Designing a small binder for a PadR family regulator

A leucine lies on a strand of the target, between a loop rich in glutamates and a nearby helix. The target is a PadR family transcriptional regulator from a Gemmatimonadota bacterium, and its partner is a helical minibinder of 79 residues.

Target sequence: MEKVGEFELLVLLAILRQEEEPYANRVREDLEENAGRRVTRGALYRTLDRLAKKGLLEWELEPSSVPERGGHPMRRLLVTEEGVAAASASREVLLRYFEALGPIGPA

Starting binder: MSRAERQAAVAEGLLRRIEKQLGKGGEADARFIAKVAVIQLRDPELQDAFVEAISKISPELGEEMRERVERIRERRARR

Folding the sequences together gives this model.
């Protein structure tokens, strides 16, 4: 099973949260809004490339119909089975640590 | 590979992982995987087949995923 670093995990999760528009621009917005991480396009694309080389991510080029993007094609991101498995494995480990530390929410 | 073929391959792999998790008592992990799967599967026929397959493995999980797919479709229809 491929291992992911913290930022790679955040990127996978940000993609998985996109119900409608799993594109890099929405992923950048999600990371800033929900994780407090400002990420350059270059850094994000390098991470996307690493995830793809690991087999955790794929993408499909789509013709853009959104005028704001100047008509350039967009990459629709798809987390692979292995990508979901890697995210699930990381989640399981983190939850075990939280459970071992006891209740965090209201008593 | 076409979009449909990619999504079908992802769905088959995720279904196998859900079944494996449920077989070893990993209900929370199976639920996580199912939840993210129904978001990524955009083909309504594939979504329905995926939820049907889950229902045969776990009726409770299948019912939850059916409700989630309905909410997703409602949001998509408003676009």
């Amino acid at each position: 099973m491929e291992k992911v670093g913290e930022f790679e995990l955040l990127v996978l999760l940000a993609i998985l949260r996109q119900e409608e528009e799993p594109y890099a621009n929405r992923v950048r917005e999600d990371l800033e809004e929900n994780a407090g991480r400002r990420v350059t396009r270059g850094a994000l694309y390098r991470t996307l490339d690493r995830l793809a080389k690991k087999g955790l991510l794929e993408w499909e080029l789509e013709p853009s119909s959104v005028p704001e993007r100047g008509g350039h094609p967009m990459r629709r991101l798809l987390v692979t089975e292995e990508g979901v498995a890697a995210a699930s494995a990381s989640r399981e480990v983190l939850l075990r640590y939280f459970e071992a530390l006891g209740p965090i929410g209201p008593a | 590979m076409s979009r449909a073929e990619r999504q079908a391959a992802v769905a088959e792999g995720l279904l196998r992982r859900i079944e494996k998790q449920l077989g070893k008592g990993g209900e929370a992990d199976a639920r996580f995987i199912a939840k993210v799967a129904v978001i990524q599967l955009r083909d309504p026929e594939l979504q329905d087949a995926f939820v049907e397959a889950i229902s045969k493995i776990s009726p409770e999980l299948g019912e939850e995923m059916r409700e989630r797919v309905e909410r997703i479709r409602e949001r998509r229809a408003r676009r």

Every structure and outcome here is a computational prediction, with no experimental measurement behind it. All swaps are in the binder, and each mutant is built from and compared with the incumbent, the best design so far.

1. Problem: How does swapping A to R at position 9 change predicted binding? Solution: It boosts it greatly. The alanine, on helix 1, has no lasting contact with the target, whereas the arginine forms a salt bridge with target E58. A long, positive side chain probably suits this acidic strand. The mutant becomes the incumbent.

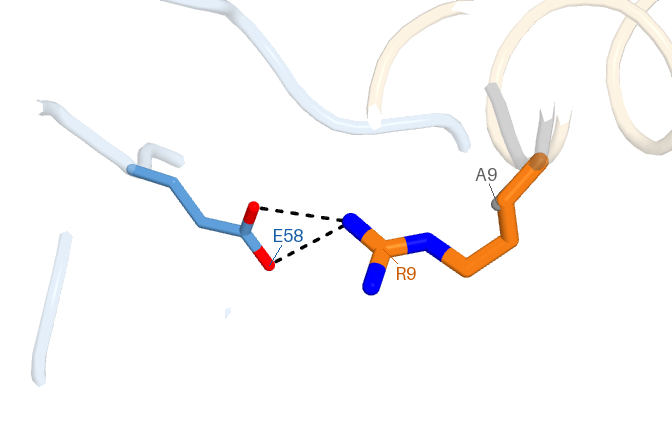
The A to R swap at position 9 beside target E58, with the old side chain gray, the new one orange and target residues blue. These views use one predicted model apiece and draw its polar contacts as dashes; the text counts only contacts that most of the models share.

2. Problem: Does R to E at position 9 weaken or strengthen the modelled association? Solution: It weakens it. The bridge to target E58 disappears, and binder V10 loses touch with target L78, although binder I33 gains contact with target S88. An acid near another acid is plausibly unwelcome, so R9 stays.

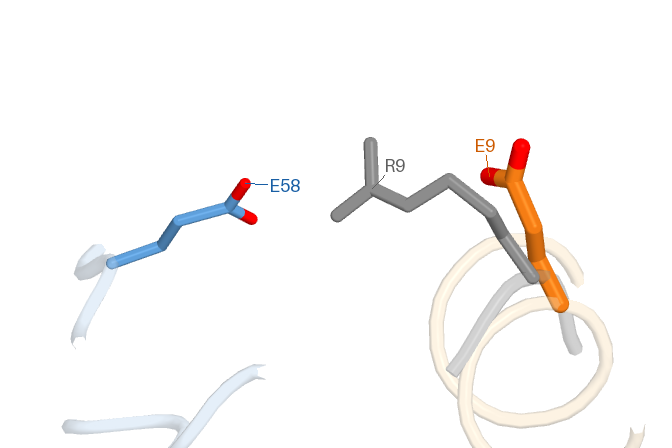
The R to E swap at position 9, with target E58.

3. Problem: Does D to L at position 29 help or hurt predicted binding? Solution: It hurts badly. The aspartate, on helix 2, pairs with target R91 while lying near the like charge of target E92. With leucine, the binder cannot be placed reliably, so its new contacts are unknown. A greasy side chain may fit poorly between these charges, and the incumbent stands.

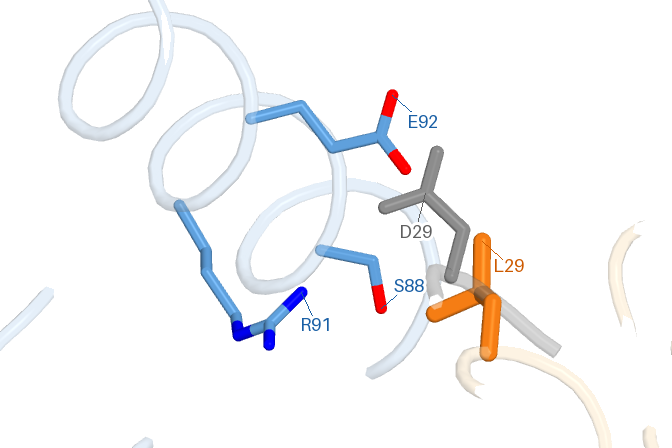
The D to L swap at position 29, with target S88, R91 and E92.

4. Problem: Is the mutant with R to W at position 3 and R to M at position 42 predicted to be better, worse or tied? Solution: Better. On helix 1, binder R3 bridges to target E60 and E62 but sits near the positive target R76. Tryptophan instead spreads over target W59, E60, R76, L77 and L78 and hydrogen-bonds to E21. At loop position 42, methionine gives up arginine's backbone hydrogen bonds and its bridge to target E20, resting against E20 and E21.

The broad ring may suit the strand surface, and both swaps remove a charge near target R76, but neither is tested alone. Both are carried forward.

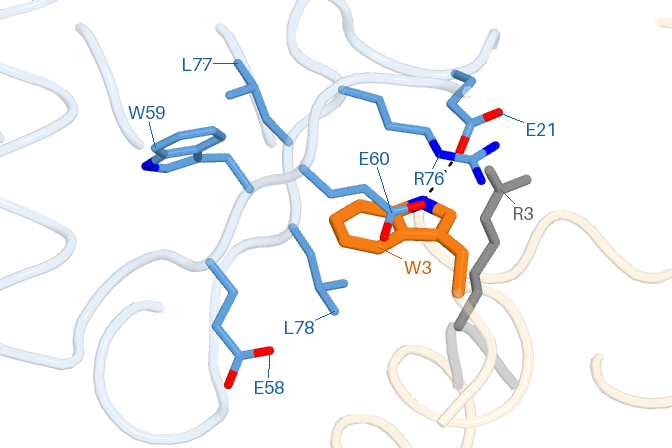
The R to W swap at position 3, with target E21, E58, W59, E60, R76, L77 and L78.

5. Problem: Is I to R at position 39 likely to make the binder stickier? Solution: No, predicted binding is about unchanged. The isoleucine, on helix 2, only grazes target L16, Q18 and E19. Arginine bridges to target E19, hydrogen-bonds to the backbone of target R17 and lies against Q18, while binder R79 loses contact with target E20. The added contacts bring no clear gain, perhaps because water competes for these polar groups. I39 stays.

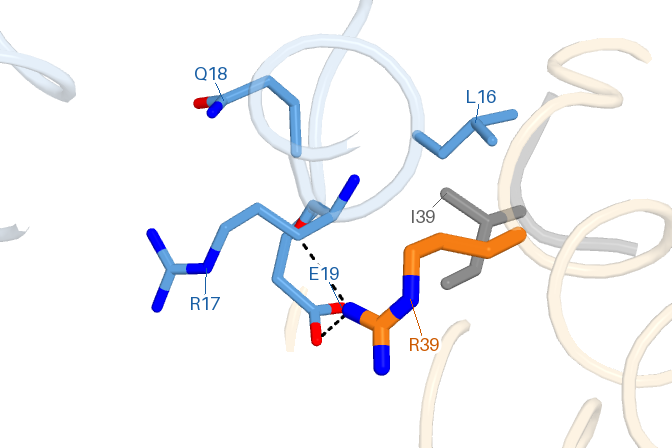
The I to R swap at position 39, with target L16, R17, Q18 and E19.

6. Problem: With L to K at position 14 and Q to I at position 40, is the mutant predicted to bind more tightly than the incumbent? Solution: No, far less tightly. Binder L14, on helix 1, rests against target E81 and V84. Binder Q40, on helix 2, touches target L78 and V79 and hydrogen-bonds to the V79 backbone. The mutant has no dependable docked position. Lysine brings charge to a partly nonpolar patch, and isoleucine's side chain cannot hydrogen-bond, so either could be responsible. Neither is kept.

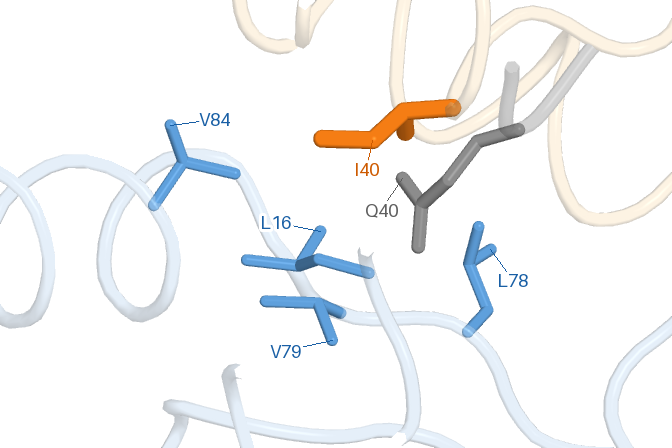
The Q to I swap at position 40, with the mutant laid onto the earlier design's pose and target L16, L78, V79 and V84 drawn.

7. Problem: What do Q to D at position 7 and R to N at position 9 do to computed binding? Solution: They erode it sharply. On helix 1, position 7 trades contact with target L78 for a salt bridge to target R76, and binder W3 loses its hold on target E21 and L77. Binder R9 has no persistent contact in this incumbent, and neither does asparagine. Adding an acid and removing a base may be costly beside so many target glutamates, though the two effects cannot be separated. Both swaps are dropped.

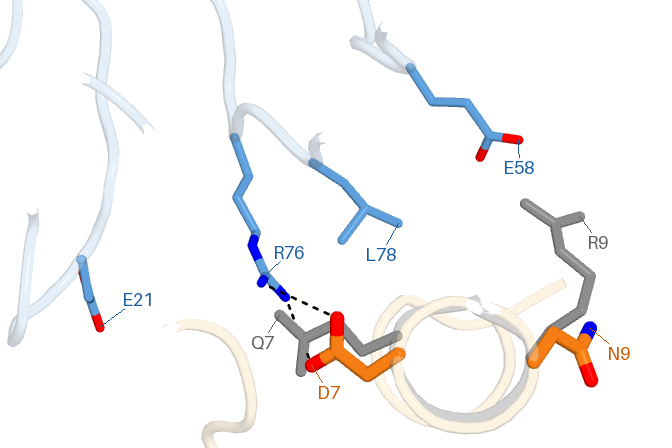
The swaps Q to D at position 7 and R to N at position 9, with target E21, E58, R76 and L78.

8. Problem: Do L to Y at position 14 and M to N at position 42 weaken or strengthen the predicted association? Solution: They weaken it. Tyrosine keeps leucine's contacts with target E81 and V84, adds T80 and hydrogen-bonds to the V79 backbone. Asparagine leaves target E20 and E21 for target E62 and R76. The whole binder shifts, forming some new links but losing the bridge from its D29 to target R91 and the bond from its W3 to target E21. The bulky ring may force this move, but it is not tested alone. The incumbent stays.

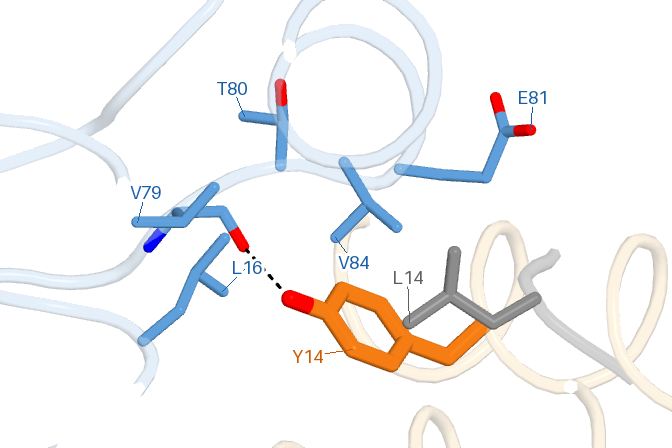
The L to Y swap at position 14, with target L16, V79, T80, E81 and V84.

9. Problem: Do V to A at position 10 and R to K at position 17 help or hurt in the model? Solution: They hurt greatly. Both lie on helix 1, where V10 covers target L78 and T80, and binder R17 bridges to target E81 and touches A85. No trustworthy arrangement emerges for the mutant. Alanine may leave a gap over the strand, while lysine keeps the charge but changes its shape and reach. The blame cannot be assigned, and neither swap is kept.

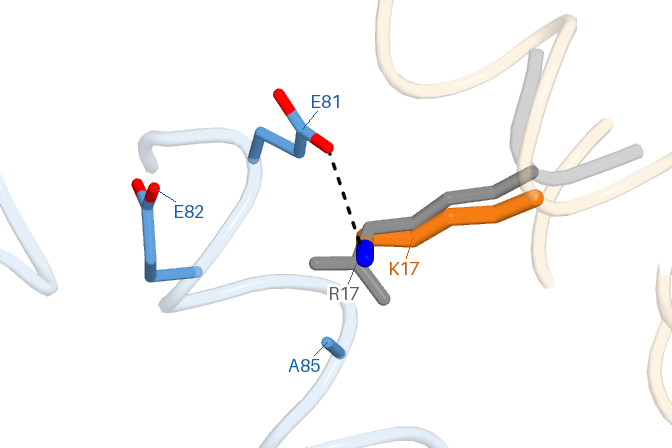
The R to K swap at position 17, with target E81, E82 and A85.

10. Problem: Better, worse or tie: what is predicted for R to M at position 16 with I to M at position 33? Solution: A tie. Binder R16, on helix 1, only brushes target E81, and methionine makes no regular contact. On helix 2, M33 meets target V84 more lightly than isoleucine does. Binder R17 loses its bridge to target E81, while binder Q7 and D29 gain hydrogen bonds to target E21 and S88. These changes may offset one another, and the incumbent remains.

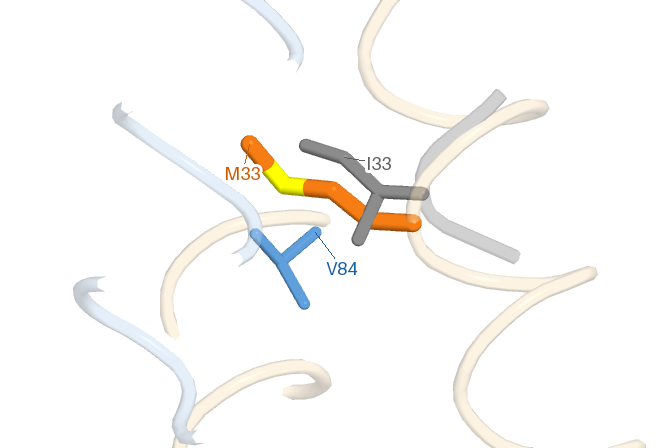
The I to M swap at position 33, with target V84.

11. Problem: Are R to T at position 17 and D to T at position 29 likely to make the binder stickier? Solution: No, likely about the same. The salt bridges to target E81 and R91 give way to hydrogen bonds, from binder T17 to target E81 and from binder T29 to target E92. Neither bridge therefore seems essential. Since leucine fares so badly at position 29, polarity may matter more there than charge. The swaps are not adopted.

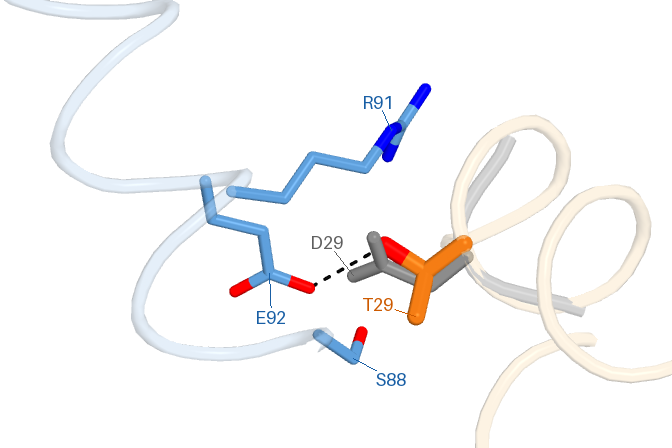
The D to T swap at position 29, with target S88, R91 and E92.

12. Problem: Does I to L at position 33 give tighter predicted binding than the incumbent? Solution: No, about as tight. Leucine only skims target V84, which isoleucine contacts more fully, and small contacts shift elsewhere. As with methionine, another nonpolar side chain of similar size seems acceptable. I33 is retained.

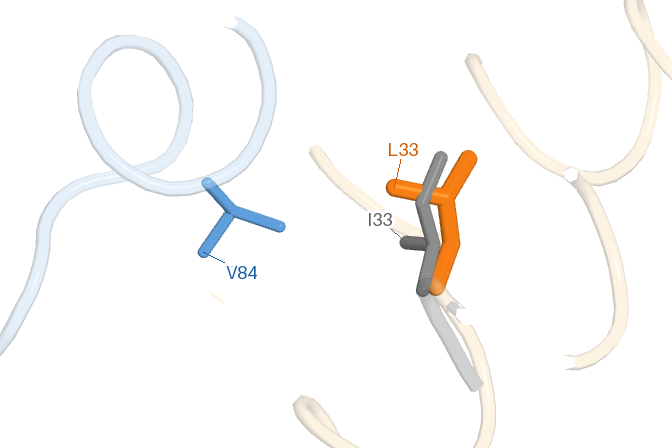
The I to L swap at position 33, with target V84.

13. Problem: How does R to Q at position 79 change modelled binding? Solution: It leaves it much as it is. The binder's last residue loses its salt bridge to target E20 but still lies against it. A charge pair at a probably mobile chain end may be worth little. R79 stays.

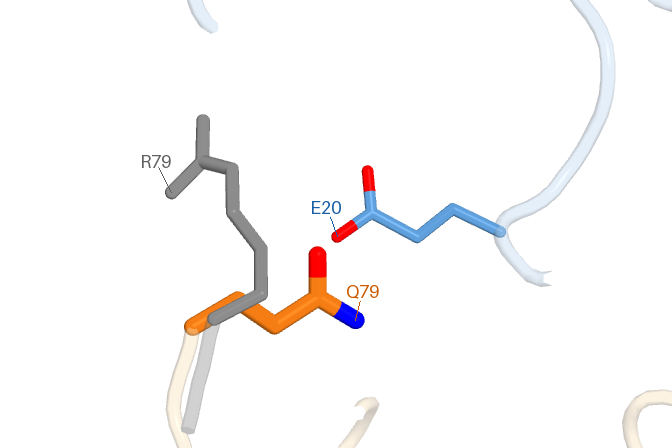
The R to Q swap at position 79, with target E20.

14. Problem: Does M to I at position 42 weaken or strengthen the computed association? Solution: It does neither to any clear degree. Isoleucine keeps methionine's contact with target E21 but loses E20. Neither side chain can hydrogen-bond to this polar loop, which may be why they perform alike. The incumbent is unchanged.

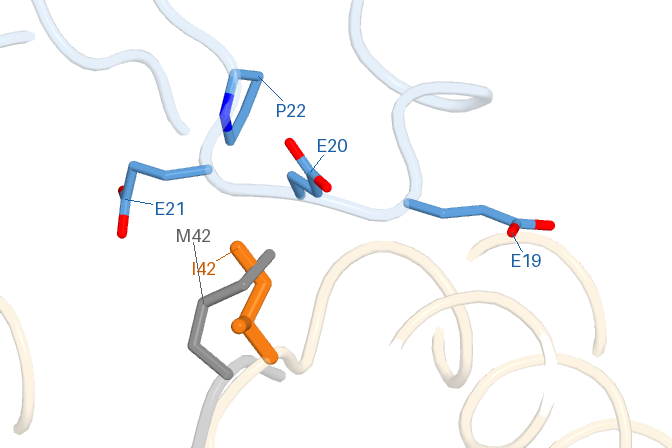
The M to I swap at position 42, with target E19, E20, E21 and P22.

15. Problem: Do A to D at position 28 and M to R at position 42 help or hurt predicted binding? Solution: They help. On helix 2, alanine hardly reaches target R91, whereas aspartate joins binder D29 in bridging to it. The restored arginine at position 42 keeps contact with target E20 and hydrogen-bonds to the backbone of Q18, E19 and E20. Binder R16 also gains a bridge to target E81, though binder W3 loses its bond to E21. Both swaps plausibly complement their surroundings, but neither can claim the gain alone. This mutant becomes the incumbent.

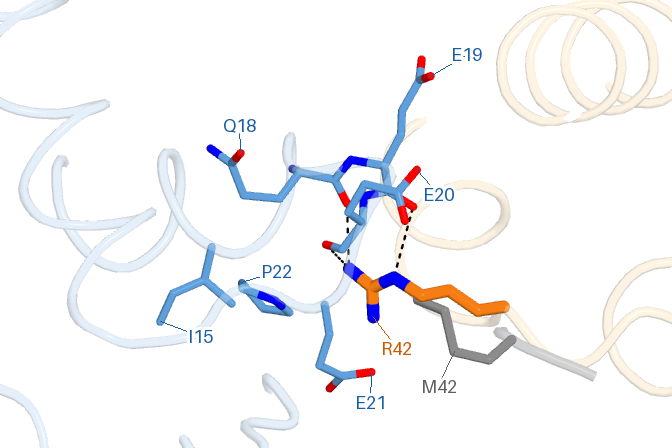
The M to R swap at position 42, with target I15, Q18, E19, E20, E21 and P22.

16. Problem: Is R to Q at position 17 with I to L at position 72 predicted to be better, worse or a tie? Solution: A tie. Glutamine replaces the bridge to target E81 with a hydrogen bond to its backbone, and binder R16 loses its bridge too. On helix 4, leucine touches target E19 just as isoleucine does. Position 17 again seems to tolerate a neutral polar residue, hinting that the V10 swap is the costlier one in mutant 9. Neither swap is kept.

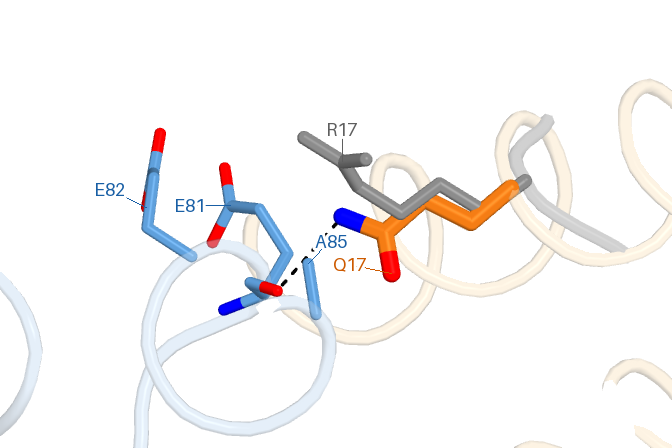
The R to Q swap at position 17, with target E81, E82 and A85.

The best design overall is mutant 15, predicted to bind far better than the start and with a confidently modelled interface. It carries R to W at position 3, A to R at position 9 and A to D at position 28, with position 42 back to arginine.

Final binder: MSWAERQARVAEGLLRRIEKQLGKGGEDDARFIAKVAVIQLRDPELQDAFVEAISKISPELGEEMRERVERIRERRARR

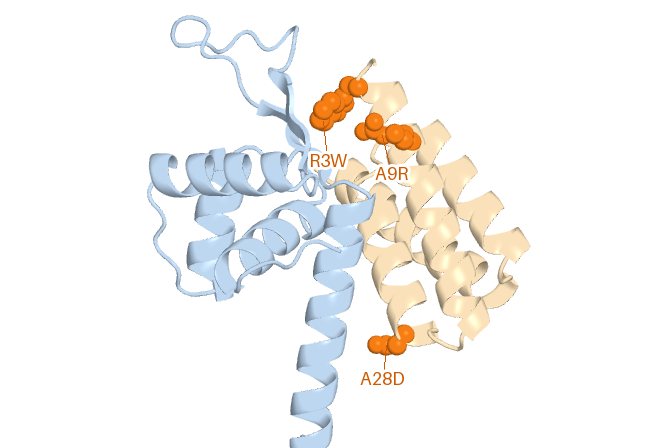
The final complex, with the target pale blue, the binder pale orange and side chains that differ from the start as orange spheres.

The predictions favor a nonpolar center with polar edges. Binder W3 spreads a large ring over the target's strands, while V10, L14, F32, I33 and V36 cover the surface running from target L78 through V84 to S88. Binder Q40 supplies an amide to the target V79 backbone. Around these, the favored design has acids at positions 28 and 29 facing target R91, and arginine at position 42 holding the backbone of the glutamate-rich loop.

Arginine is also favored at position 9, although in the final model binder R6 makes the bridge to target E58, so contacts do not fully explain its value. Positions 17, 33, 39 and 79 tolerate the alternatives that tie, with no predicted gain.

The predictions argue against an acid at position 9 and leucine at position 29. With less certainty, because these swaps come in pairs, they also disfavor an acid at position 7, shrinking V10, adding charge or bulk at position 14, and losing the amide of Q40.